Student: This site on bacterial dTDP-4-dehydrorhamnose 3,5-epimerase puts a valine-rich strand beside several glutamates. How can a nanobody satisfy exposed backbone, greasy side chains and negative charge together?

The target is MEIIEPAMQATAIEGLYVITPKQVTDERGTIRELVRRSWLEERGLVSSFAQANNTLTHKGAVRGLHAEAMTKLVTVVFGRVFGAYVDIREGSATRGQVVTVEITPGTMVLVPQGVCNGFQALEESEYLYFFDREWTAGMPGSALAPLDPELGIEWPIPVDVDNRAMISEKDLNAPRYSAVRGA

The starting binder, numbered sequentially rather than by an antibody scheme, is QVQLVESGGGVVQPGRSLRLSCAASGSISNIFLMGWYRQAPGKQRELVASILPKNDDTNYADSVKGRFTISRDNSKNTMYLQMNSLKPEDTAVYYCYARVKTKGIRFVGVVPIYWGQGTQVTVSS

Tutor: All structures and binding changes here are computed, not measured. Initially, binder CDR3 residues Phe107, Gly109 and Val111 pair backbones with target Glu102, Thr100 and Val98. Binder Phe32, Leu33, Ser50 and Arg99 gather around target Glu150. Each variant modifies the baseline, the best design so far.

Student: Would T102I, V111K and I113W mature affinity?

Tutor: No, predicted affinity erodes. Binder Lys111 keeps its backbone bond and Trp113 reaches target Tyr177, but Ile102 has no lasting contact. Binder Phe107 also loses target Val18, Val101 and Glu102, so larger residues at one end of the strand may unseat the other.

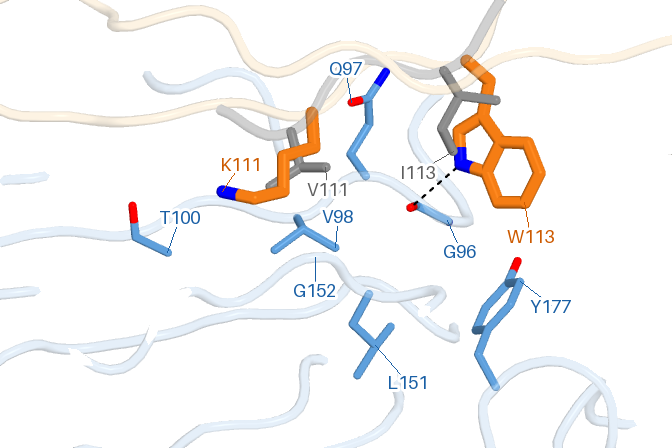
V111K and I113W near target Gly96, Val98 and Tyr177, with old side chains gray, new ones orange and target residues blue. Here and below, any dashes link polar atoms that lie close in one sampled model; the text counts only contacts that most of the models share.

Student: Would a variant with F32R, S50G and I113V lose grip?

Tutor: Yes, its modelled grip loosens greatly, leaving no reliable pose. Binder Phe32 had covered target Glu150 through Gly152, Ser50 had bonded to Glu150, and Ile113 had touched Gly96. Any of these could matter.

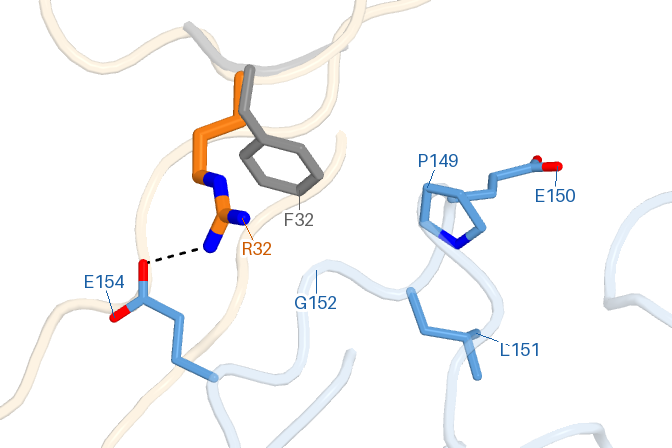
F32R beside target Glu150, Leu151 and Gly152.

Student: Would I regret ordering F107I with P112S?

Tutor: No, predicted binding improves, and this becomes the baseline. Binder Ile107 gives up the ring's packing but keeps the backbone bond to target Glu102. Binder Ser112 hydrogen-bonds to target Gln97, where proline had no stable contact. That bond may explain the gain, though neither swap is isolated.

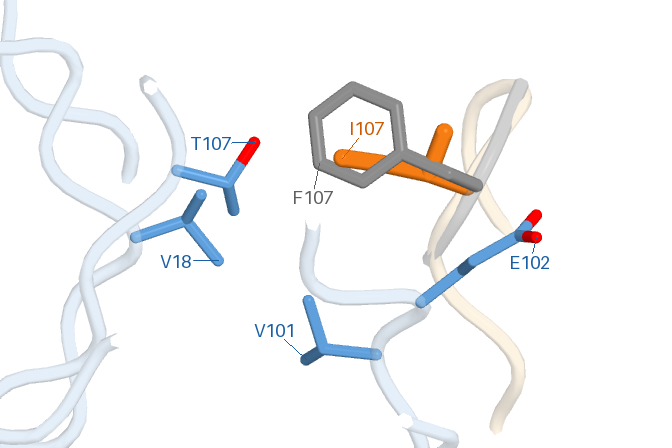
F107I among target Val18, Val101, Glu102 and Thr107.

Student: How do L33P, R99P and S112V alter the interaction?

Tutor: The predicted interaction is greatly diminished, with no trustworthy placement. The swaps remove binder Leu33's packing and Arg99's salt bridge at target Glu150, plus the hydroxyl facing target Gln97. The prolines may also distort the backbone.

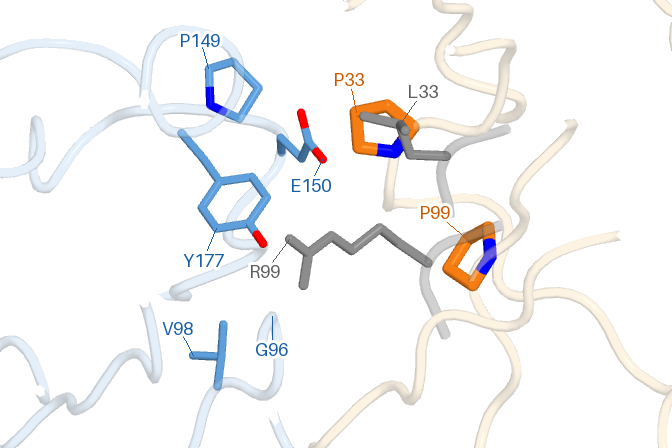
R99P and L33P laid onto the earlier pose, near target Gly96 and Glu150.

Student: Would Y97G with S112N count as affinity-maturing?

Tutor: No, computed affinity erodes sharply, and the pose is uncertain. Glycine deletes the binder ring lying against target Glu150, while asparagine may fit target Gln97 less well than serine does.

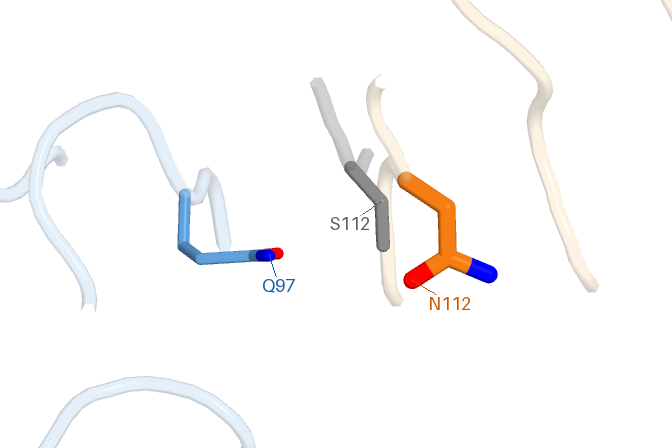
S112N beside target Gln97.

Student: Would V108I with V110T loosen the grip?

Tutor: No, predicted grip stays about the same, so the baseline stands. The longer binder Ile108 settles against target Val18, while Thr110 only grazes target Ala12, where valine had packed.

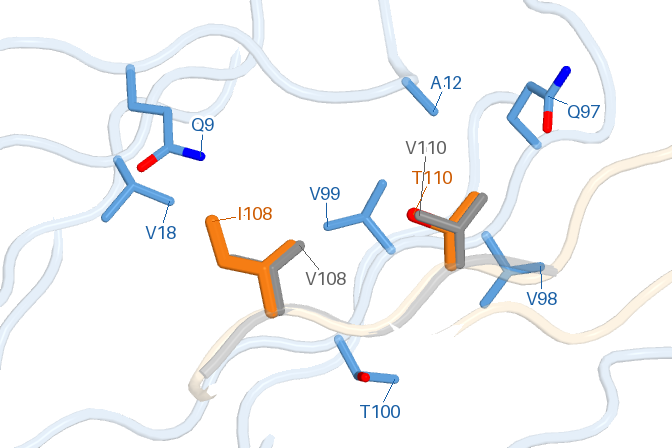
V108I and V110T near target Ala12 and Val18.

Student: Are I31M, K101R and V108I swaps I'd regret?

Tutor: No, expected binding improves, and all three carry forward. Binder Arg101 retains lysine's salt bridge to target Glu154 and adds a hydrogen bond to the target's Gly152 backbone, plausibly because guanidinium offers more donors. Binder Ile108 again meets target Val18, while position 31 stays out of steady contact.

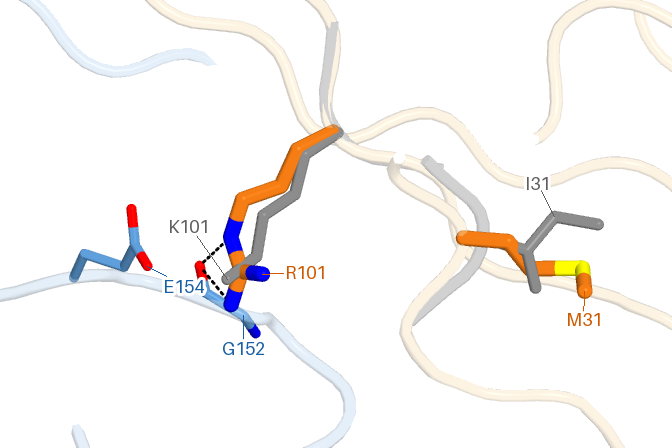
K101R and I31M, with target Gly152 and Glu154.

Student: What do R101L, I108K and S112G do to the interaction?

Tutor: It is much diminished in the model, and no dependable pose emerges. The binder loses its charge facing target Glu154 and its hydroxyl facing Gln97, and puts a charge by hydrophobic Val18. Each could hurt.

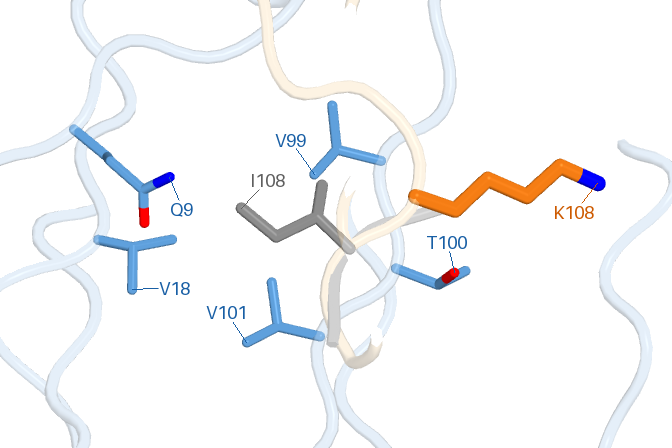
I108K near target Val18, Val99 and Val101.

Student: Do L33G, Y97F and V111I mature affinity?

Tutor: No, predicted affinity falls. Binder Gly33 loses leucine's contact with target Glu150, a plausible cause. Binder Phe97 still lies against that glutamate, and Ile111 keeps its backbone bond to target Val98 while reaching Gly152.

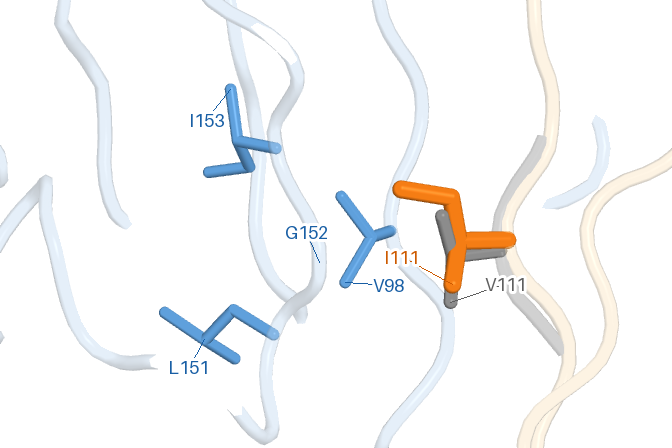
V111I beside target Val98 and Gly152.

Student: Would R101K, I105L and V110L cost any grip?

Tutor: Yes, modelled grip loosens. Binder Lys101 keeps the salt bridge but lacks arginine's bond to target Gly152, and binder Arg99 loses its bridge to target Glu150. Binder Leu105 eases away from target Gln9, while Leu110 still covers target Ala12.

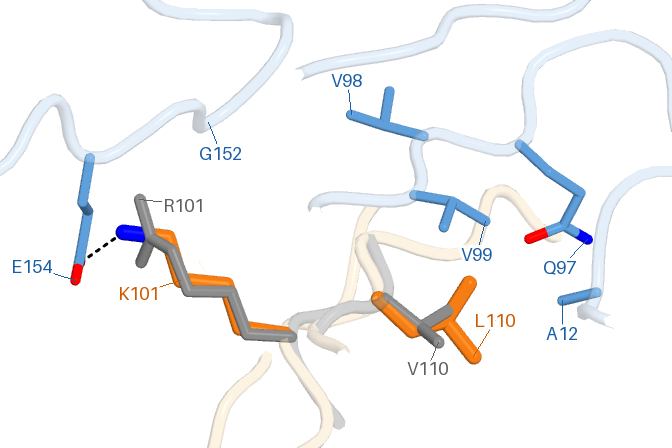
R101K and V110L near target Gly152, Glu154 and Ala12.

Student: Would I regret F32I, Y97F and R101K?

Tutor: Probably; predicted binding gets worse. Binder Ile32 still touches target Gly152, but Lys101 again lacks the hydrogen bond there. At target Glu150, binder Phe97 loses contact and Arg99 loses its salt bridge.

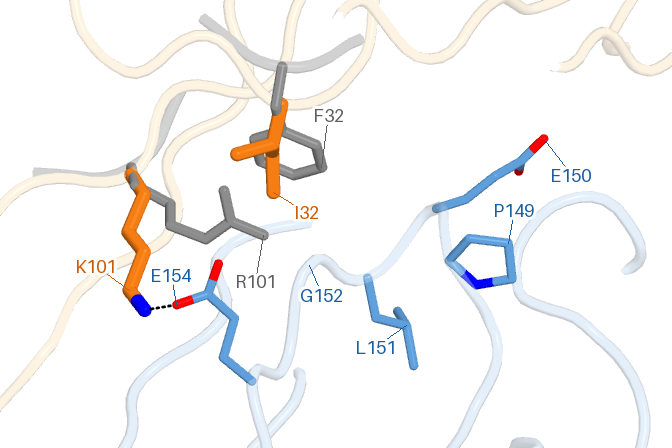
R101K and F32I near target Glu150, Gly152 and Glu154.

Student: How does G109L with S112A change the interaction?

Tutor: The computed interaction is greatly diminished. Binder Leu109 still pairs backbones with target Thr100 but drops glycine's additional bond to it, and binder Ala112 lacks the hydroxyl for target Gln97. Those losses or leucine's bulk may outweigh new packing by binder Ile107 and Ile108.

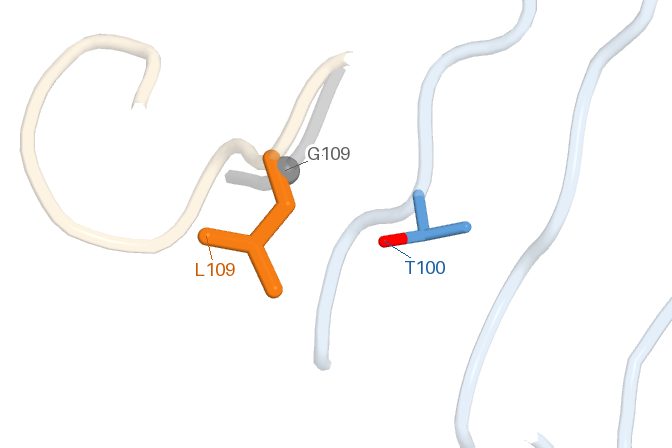
G109L beside target Thr100.

Student: Is T102E with G109T affinity-maturing?

Tutor: No, predicted affinity stays roughly flat, and the baseline holds. Binder Thr109 preserves the pairing with target Thr100 and bonds to it through its side chain too. Binder position 102 has no lasting contact either way.

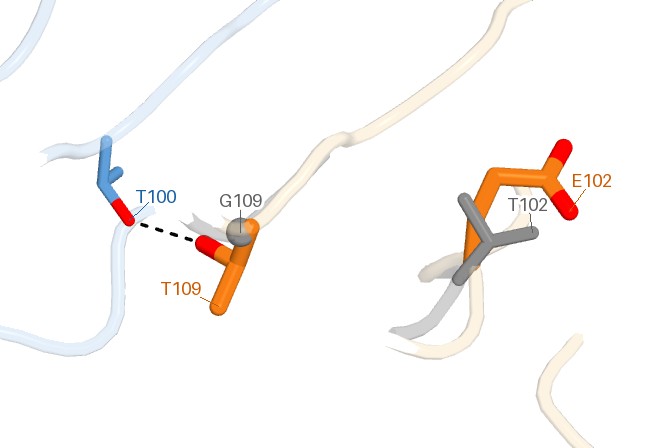
G109T and T102E, with target Thr100.

Student: Would a variant carrying L33D and S112N lose grip?

Tutor: Yes, its expected grip loosens severely, without a credible pose. Binder Asp33 would put negative charge where leucine met target Glu150, probably repelling it. Binder Asn112 may also disrupt the bond to target Gln97.

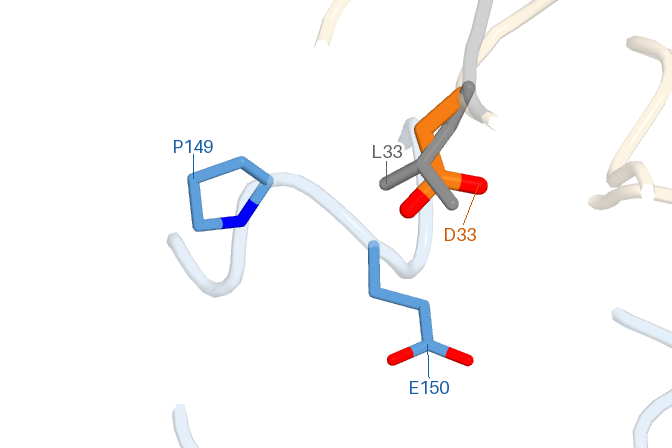
L33D laid onto the earlier pose, beside target Pro149 and Glu150.

Student: Would I be sorry to order D56S, I105S and G109T?

Tutor: No, predicted binding improves, making this the baseline. Binder Thr109 keeps pairing with target Thr100, and binder Ile108 gains target Val101. However, binder Ser105 merely brushes target Gln9, where isoleucine had packed, and position 56 has no steady contact before or after. The contacts don't clearly explain the gain.

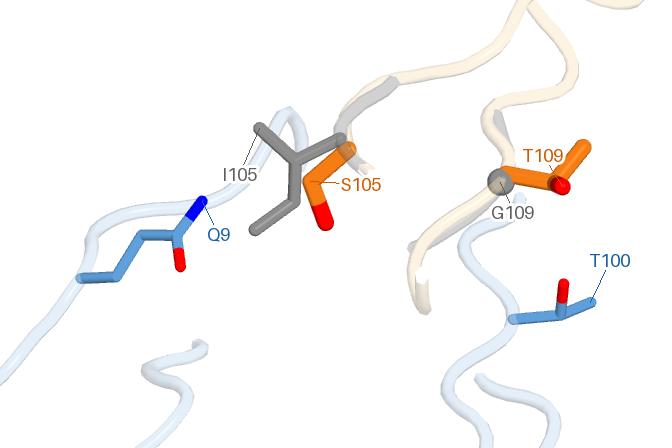
G109T and I105S near target Thr100 and Gln9.

Student: How do P53I, T102E and V110T affect the interaction?

Tutor: They leave the modelled interaction essentially unaltered and aren't kept. Binder positions 53 and 102 still have no regular partner, and Thr110 rests on target Ala12 as the similarly shaped valine does.

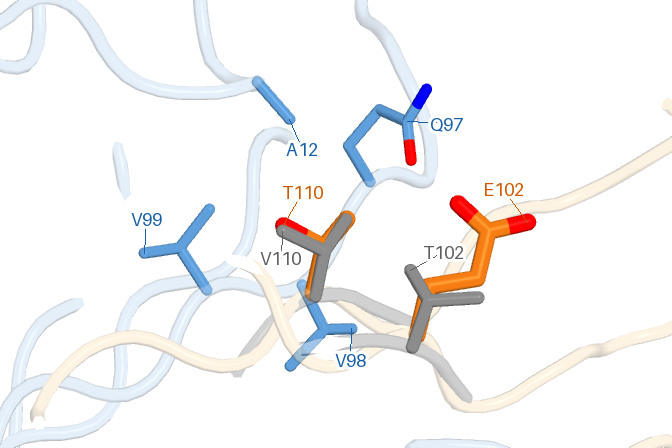
V110T and T102E, with target Ala12 and Val99.

Student: Would I28V with V110T mature affinity?

Tutor: No, computed affinity stays about level, so the baseline remains. Binder position 28 makes no steady contact with either residue, and Thr110 again preserves the packing on target Ala12.

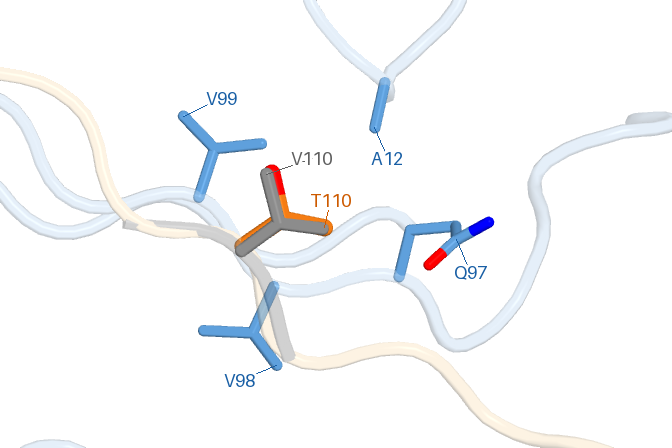
V110T near target Ala12, Gln97 and Val99.

Student: Which design comes out best overall?

Tutor: The one carrying I31M, D56S, K101R, I105S, F107I, V108I, G109T and P112S, predicted to bind far better than the start.

Its sequence is QVQLVESGGGVVQPGRSLRLSCAASGSISNMFLMGWYRQAPGKQRELVASILPKNSDTNYADSVKGRFTISRDNSKNTMYLQMNSLKPEDTAVYYCYARVRTKGSRIITVVSIYWGQGTQVTVSS

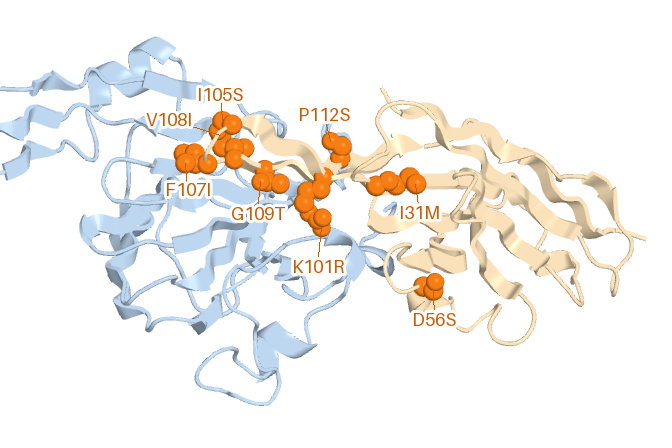
The whole final complex, with the target pale blue, the binder pale orange and side chains that differ from the start as orange spheres.

Student: What does this target want from a binder?

Tutor: The predictions favor a CDR3 strand whose positions 107, 109 and 111 pair with the backbone of target Glu102, Thr100 and Val98. Along it, they favor isoleucine at binder 108 against target Val18 and Val101, and serine at binder 112 for target Gln97. Binder 107 needs no aromatic ring, 109 accepts glycine or threonine, and 110 accepts valine or threonine.

At the acidic patch, they favor binder Leu33, Tyr97 and Arg99 around target Glu150, with binder Arg101 joining target Glu154 and the Gly152 backbone.

They argue against replacing binder Ser112, Leu33, Tyr97 or either arginine, and against lysine at 108 or 111 and leucine at 109. Because these swaps always come with others, each preference is an inference, best supported where the pattern repeats, as it does at Ser112.